Side-chain swaps in a minibinder against an Albula interleukin

The starting design was an 87-residue minibinder that lay against an interleukin from Albula with two helices.

Target: MSEGRRTKTSSCRLSAALSLLYLVVMPTVGAGGPIMCSHDLIGFVQYIMGKDKDMNSIEERLYTPEITDFEKCPYSTLNCFTKEMKVLMYHSTVEGIKEISKGLDLIPKQEDSVHCPQCEVHREKPVMAFLQTLEQIMQRMNAQSCR

Starting design: SEIEIQIFQLKMKKKAAQIALKLILELIAETEEDIREEEEKGDDSEDAEMKMMMMKSYLSYLKGLKSFTEMLLRELDKMIAEAEAMA

A model of the two together, with the target as the first chain:
């Protein structure tokens, strides 16, 4: 039993280490590239999602826009994740959280088209669900912006 | 401002490499313990020999990753120092 759990944890930790190293060796998008390229951030998000005991122990629920909200209102959605990531940072000291928050702060503060909802109208979800959606959004942004 | 963004990005990469190294070191220590425990069994079966070979191969791979990660950290420290000197 303990060997089986350690083997599963070992596979997860190796995968996390390789994802972080991939982030390190990938070139940074140059000055003329997209302002928000999340290659650097997605590895940290995946790492803290692997800290499932720590993340699942947090009782605070976070306003969580959905991927469809990102498609309609990308800047309002990203600003909501930025605000809520600071709430997570207040409740957890897991490595990587601060780097995600600082990276999100670098997103330019722009306005979407009119009539985008306020962050507070979204459903409050557990931290793990919040992080899963953030990962999906970052994957979408990378596909659109980092090629 | 552009050099400040570059320094920030390099520091994020350094933090990522530091976390990766920590994980790799944990895996090395655990694999070394698993190898010691398997050797203490004294099992000479073909299955036990295959398991030992796989663990030792995995350990060698992890040690290569450790060396690679340590090299990345040295290069990142140099790049950060150079970028900070230009700020």
């Amino acid at each position: 039993m303990s060997e089986g759990r350690r083997t599963k944890t070992s596979s997860c930790r190796l995968s996390a280490a390789l994802s972080l190293l991939y982030l390190v060796v990938m070139p940074t998008v140059g000055a003329g590239g997209p302002i928000m390229c999340s290659h650097d951030l997605i590895g940290f998000v995946q790492y803290i999602m692997g800290k499932d005991k720590d993340m699942n122990s947090i009782e605070e629920r976070l306003y969580t826009p959905e991927i469809t909200d990102f498609e309609k209102c990308p800047y309002s959605t990203l600003n909501c994740f930025t605000k809520e990531m600071k709430v997570l940072m207040y409740h957890s000291t897991v490595e990587g959280i601060k780097e995600i928050s600082k990276g999100l702060d670098l997103i330019p503060k722009q306005e979407d088209s009119v009539h985008c909802p306020q962050c507070e109208v979204h459903r409050e979800k557990p931290v793990m669900a919040f992080l899963q959606t953030l990962e999906q959004i970052m994957q979408r942004m990378n596909a659109q912006s980092c090629r | 401002s552009e050099i400040e963004i570059q320094i920030f990005q390099l520091k994020m990469k350094k933090k990522a490499a530091q976390i990766a190294l920590k994980l790799i070191l944990e895996l090395i220590a655990e694999t070394e313990e698993d190898i010691r425990e398997e050797e203490e069994k004294g099992d000479d079966s073909e299955d036990a020999e295959m398991k030992m070979m796989m663990m030792k191969s995995y350990l060698s791979y992890l040690k290569g990753l450790k060396s690679f990660t340590e090299m990345l950290l040295r290069e990142l420290d140099k790049m950060i120092a150079e970028a900070e000197a230009m700020a």

Helix 1 supplied most of the interface. Its nonpolar middle covered target Ala17, Leu20, Leu21 and Phe44, while charged side chains paired with target Arg6, Arg13 and Glu95. Helix 2 rested on target Leu14, Leu18, Leu21, Val24 and Val25. All structures and binding changes here were computed, not measured.

Trial 1. E26N+L72F was expected to weaken the complex greatly. Binder Glu26 had formed a salt bridge with target Arg13, and binder Leu72 had rested on target Val24 and Val25. Asparagine lacks the charge and phenylalanine adds bulk, so either could have been responsible. No reliable pose emerged, and the starting design remained the current lead.

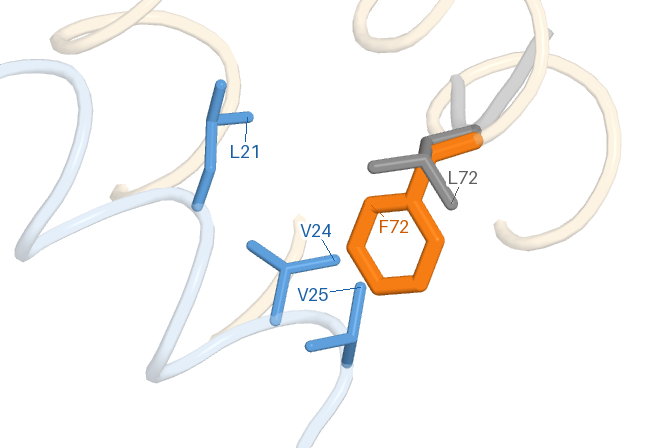
L72F overlaid on the earlier pose near target Leu21, Val24 and Val25, with the old side chain gray, the new one orange and target residues blue. Throughout, dashed lines are the polar contacts of just the one model drawn; some don't hold up in repeat predictions, and the text doesn't count them.

Trial 2. The F8L+D34A mutant was predicted to bind less avidly than the current lead. Binder Phe8 had lain against target Lys102 and Leu106, and binder Asp34 had paired with target Arg6. The swaps removed a broad ring and a charge together, and the variant could not be placed with confidence.

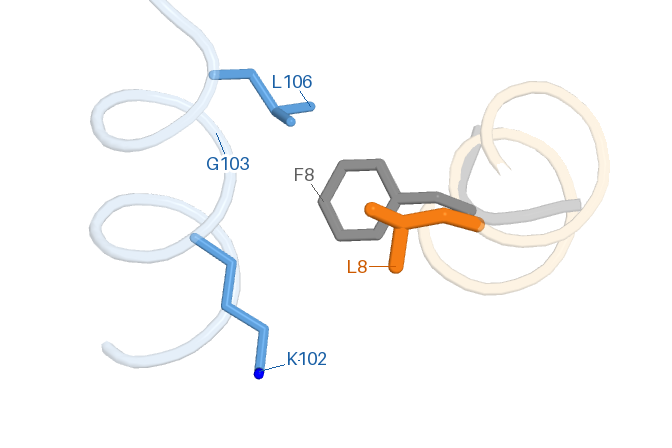
F8L overlaid on the earlier pose near target Lys102, Gly103 and Leu106.

Trial 3. Q6M+Q18E probably made little difference to modelled binding. Neither binder position held a steady contact with the target before or after, and the pair was not kept.

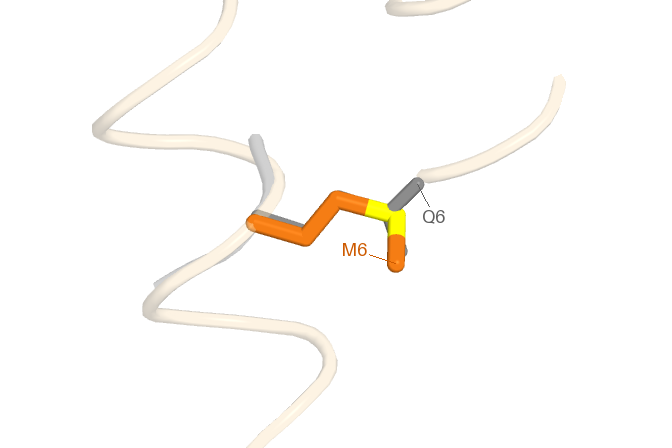
Q6M, with no target residue close enough to draw.

Trial 4. I19T+E26Y was expected to destabilize the complex severely. Binder Ile19 had nestled among target Leu20, Phe44, Tyr47 and Glu95. Threonine offers that largely nonpolar patch less surface, and tyrosine cannot replace the salt bridge to target Arg13. With no dependable pose, the two effects could not be separated.

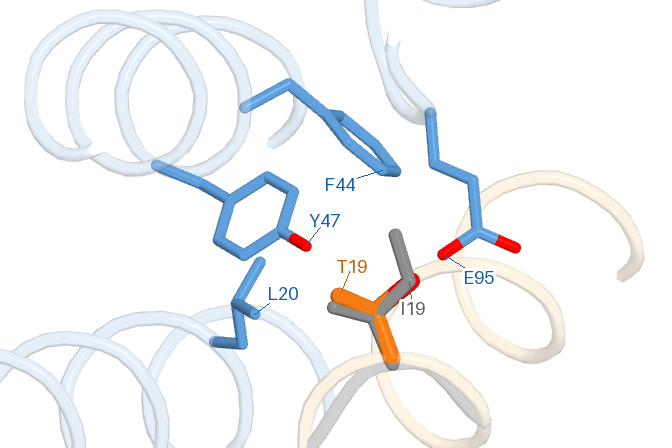
I19T overlaid on the earlier pose near target Leu20, Phe44, Tyr47 and Glu95.

Trial 5. The E26I+K51F mutant was predicted to bind far less avidly, and its placement was uncertain. Binder Lys51 had made no lasting target contact, so removing the acid that faced target Arg13 seemed the likelier cause.

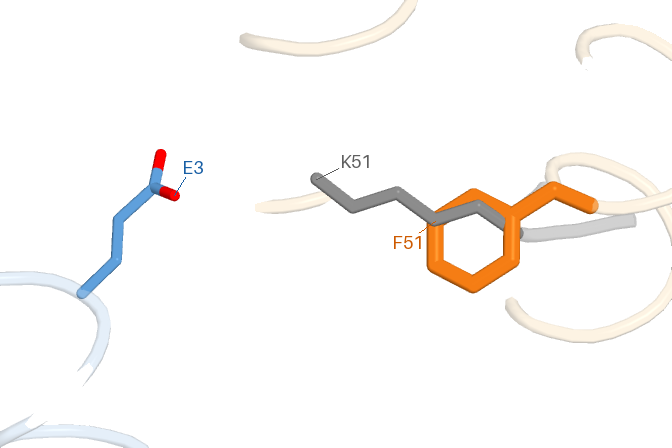
K51F overlaid on the earlier pose near target Glu3.

Trial 6. R36K+E75M probably improved modelled binding, and it became the current lead. Neither binder position, one on each helix, touched the target steadily in either form, so the contacts did not explain the gain.

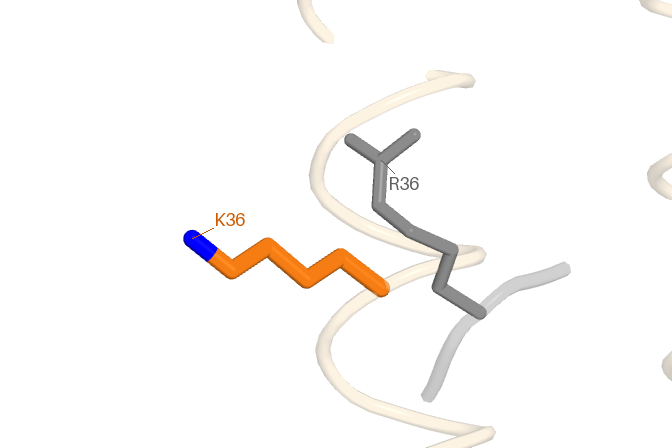
R36K, with no target residue within drawing range.

Trial 7. A16D+E26D was expected to weaken the complex sharply, and no trustworthy pose was found. Binder Ala16 had fitted against target Leu20 and Phe44, where burying a charge would plausibly be costly. Aspartate at binder position 26 kept the negative charge but shortened its reach toward target Arg13.

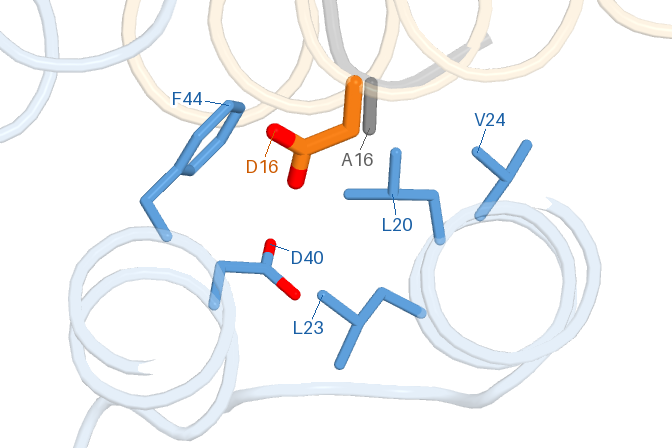
A16D overlaid on the earlier pose near target Leu20, Leu23, Val24, Asp40 and Phe44.

Trial 8. The Q6E+I19L mutant was predicted to bind less avidly than the current lead. Binder position 6 stayed clear of the target. Leu19 kept isoleucine's contacts with target Tyr47 and Glu95 but lost target Leu20, which binder Ala20 picked up. Binder Glu30 also parted from target Arg6, and binder Leu65 from target Leu21, suggesting that the differently branched side chain had shifted the fit.

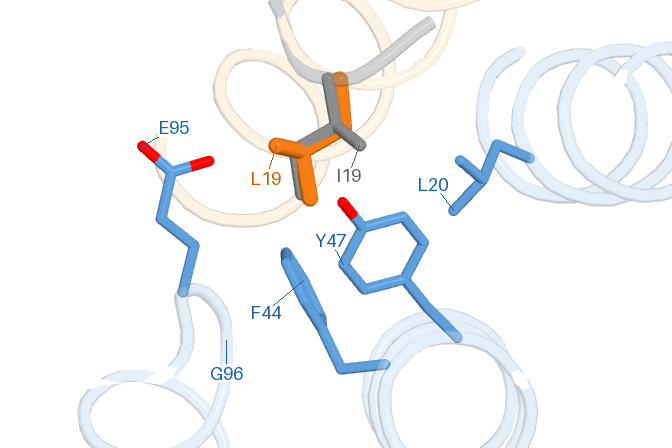
I19L beside target Leu20, Phe44, Tyr47, Glu95 and Gly96.

Trial 9. Q6M+E49K probably strengthened modelled binding, and it was carried forward. Binder Met6 now grazed target Gly32, position 49 stayed off the interface, and binder Lys22 lost its salt bridge to target Glu95. These changes hardly explained the gain, particularly as Q6M had been part of a neutral pair in trial 3.

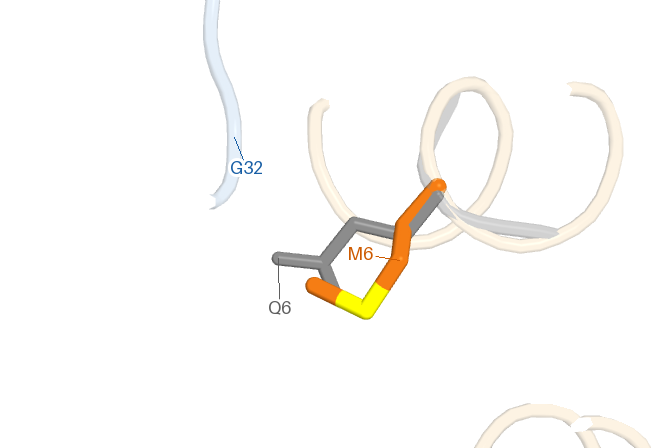
Q6M beside target Gly32.

Trial 10. E2M+D34A was expected to strengthen the complex greatly, and it became the current lead. Binder Glu2 had only brushed target Gly32, whereas Met2 settled onto it, and binder Gln9 gained a hydrogen bond to the backbone of that glycine. Glycine leaves the loop backbone exposed, which may suit a flexible, uncharged neighbor. Binder Ala34 gave up the salt bridge to target Arg6. That bridge therefore seemed dispensable here, pointing to F8L as the likelier problem in trial 2.

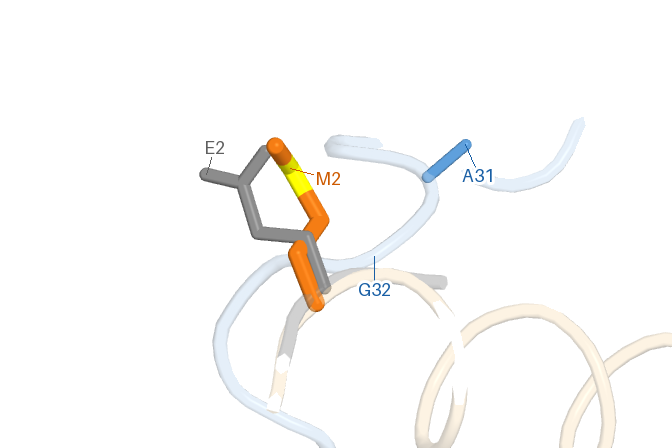
E2M beside target Ala31 and Gly32.

Trial 11. The S57M+A83L mutant was predicted to bind about as well as the current lead. Both swaps enlarged side chains on binder helix 2 without creating a steady target contact, and neither was retained.

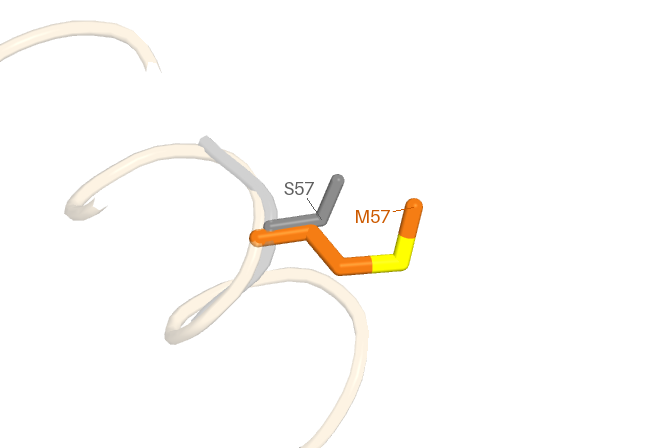
S57M, with no target residue near enough to show.

Trial 12. S57M+S60E probably left modelled binding much as it was. Like the serines they replaced, binder Met57 and Glu60 did not engage the target, and the current lead stood.

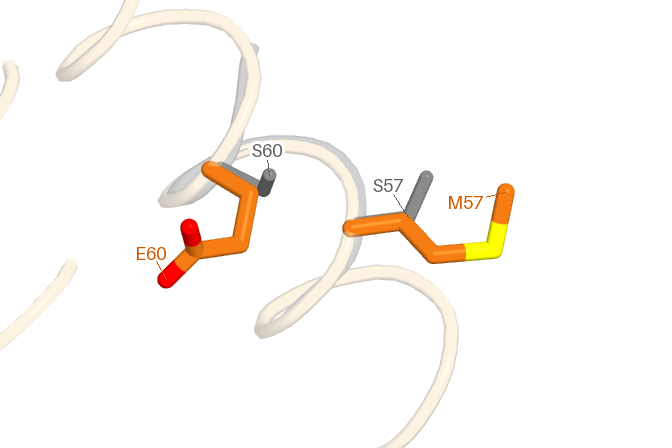
S57M and S60E, with no target residue in range.

Trial 13. F8V+L23F was expected to weaken the complex substantially. Binder Phe8 had spanned target Ile35, Lys102, Gly103 and Leu106, but valine reached only Leu106, which binder Ile5 now also touched. Binder Phe23 kept leucine's partners, target Arg13, Ala16 and Ala17. Binder Met2 and Gln9 both lost target Gly32. Removing the ring at position 8 may have loosened this end, though crowding at position 23 could not be excluded.

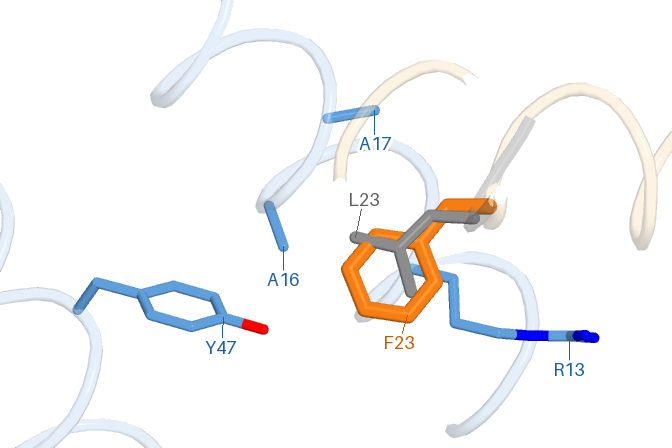
L23F beside target Arg13, Ala16, Ala17 and Tyr47.

Trial 14. The Q9A+E26Q mutant was predicted to bind much less avidly, with no credible pose. Binder Gln9 had leaned on target Thr28 and Ile35 and hydrogen-bonded to the Gly32 backbone, a bond that alanine's side chain cannot make. Glutamine at binder position 26 preserved glutamate's length but not its charge attraction to target Arg13.

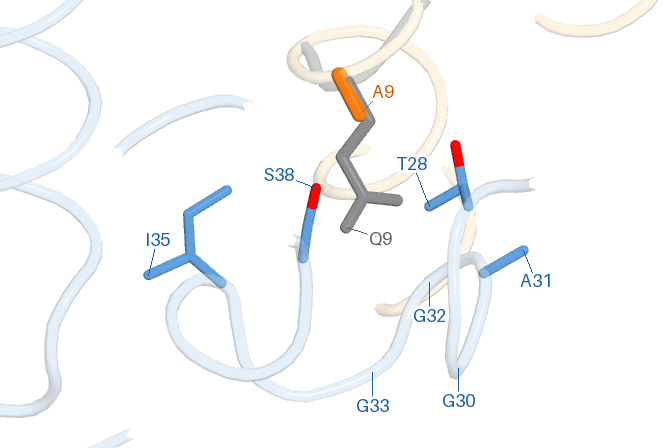
Q9A overlaid on the earlier pose near the target loop, including Thr28, Gly32 and Ile35.

Trial 15. I5L+E30L probably impaired modelled binding severely. Binder Ile5 had lain on target Gly32 and Gly33, whereas leucine merely skimmed target Leu106. Binder Leu30 traded a salt bridge with target Arg13 for faint contact with it and Ser10. Binder Met2 and Gln9 lost target Gly32, and binder Phe8 lost target Ile35. A new bridge from binder Glu37 to target Arg6 apparently could not compensate.

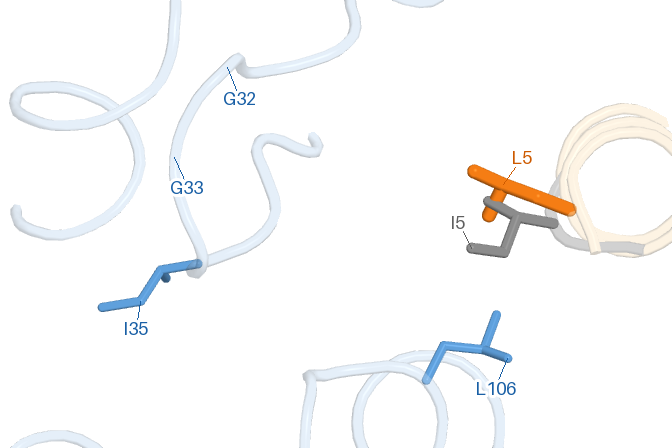
I5L beside target Gly32, Gly33, Ile35 and Leu106.

Trial 16. M2R+Y58F was expected to weaken the complex. Binder Arg2 made only glancing contact with target Ala31 and Gly32, echoing the charged glutamate that once sat there. Binder Phe58 still met target Leu14, as tyrosine had, so the looser loop contact seemed the more likely cause.

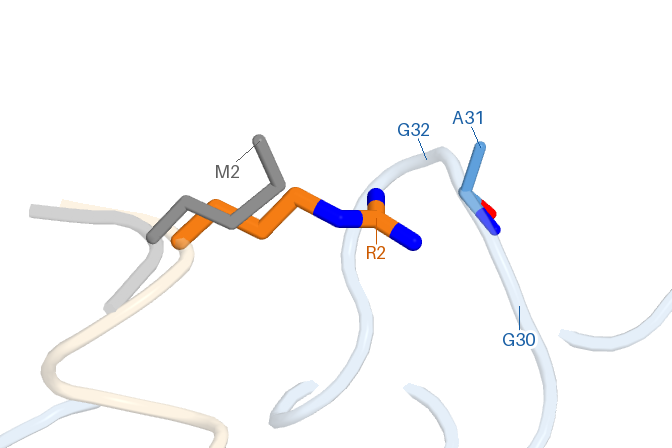
M2R beside target Gly30, Ala31 and Gly32.

Trial 17. The I5Y+L27A mutant was predicted to bind far less avidly than the current lead. Binder Tyr5 left target Gly32 and Gly33 for Ile35 and Leu106, while binder Phe8 lost target Ile35 and binder Gln9 lost its backbone hydrogen bond. Binder Leu27 had covered target Ser10, Arg13 and Leu14, but alanine scarcely reached Arg13. Both ends of the helix 1 interface appeared to suffer.

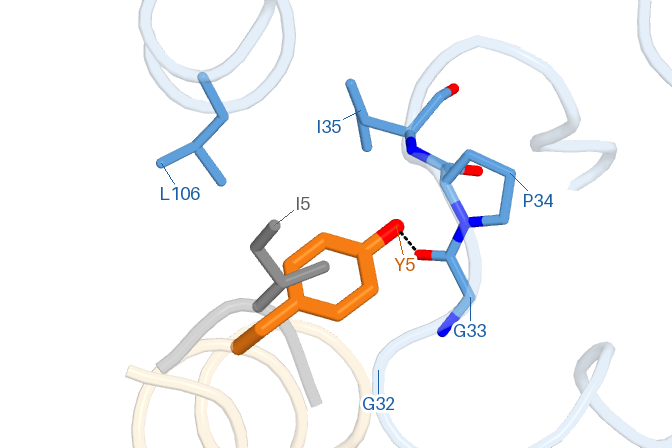
I5Y beside target Gly32, Gly33, Pro34, Ile35 and Leu106.

The best design overall came from trial 10 and carried E2M+Q6M+D34A+R36K+E49K+E75M. It had a confidently modelled interface and was predicted to bind far better than the starting design.

Final design: SMIEIMIFQLKMKKKAAQIALKLILELIAETEEAIKEEEEKGDDSEDAKMKMMMMKSYLSYLKGLKSFTEMLLRMLDKMIAEAEAMA

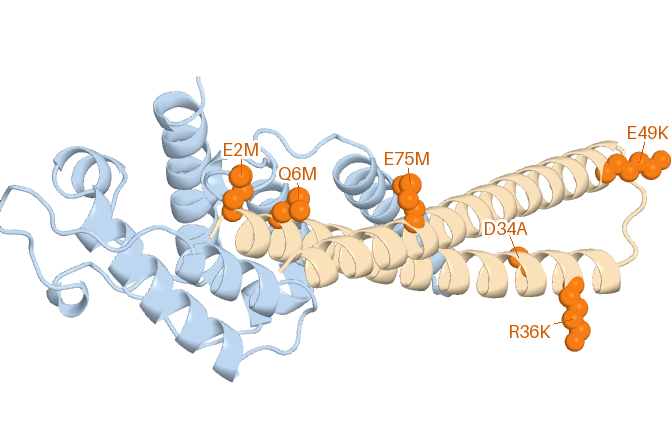
The final complex, with the target pale blue, the binder pale orange and side chains that differ from the start as orange spheres.

Because swaps came in pairs, the preferences at individual positions remain inferences. At the target's Gly32 loop, the predictions favored flexible, uncharged Met2, beta-branched Ile5 and hydrogen-bonding Gln9 on the binder, with aromatic Phe8 spanning target Ile35 and Leu106. Along target Ser10 to Leu21 and the Phe44 and Tyr47 patch, they favored closely fitting nonpolar side chains: binder Ala16, Ile19, Leu23 and Leu27. Helix 2 added nonpolar cover from target Leu14 to Val25, though it was little tested.

The predictions also favored binder glutamates at positions 26 and 30, facing target Arg13. Every variant that replaced Glu26 lost its dependable pose, whereas the bridges from binder Asp34 and Lys22 appeared expendable. They argued against charge at binder positions 2 and 16, smaller side chains at 8, 9 and 27, and reshaping the isoleucines at 5 and 19.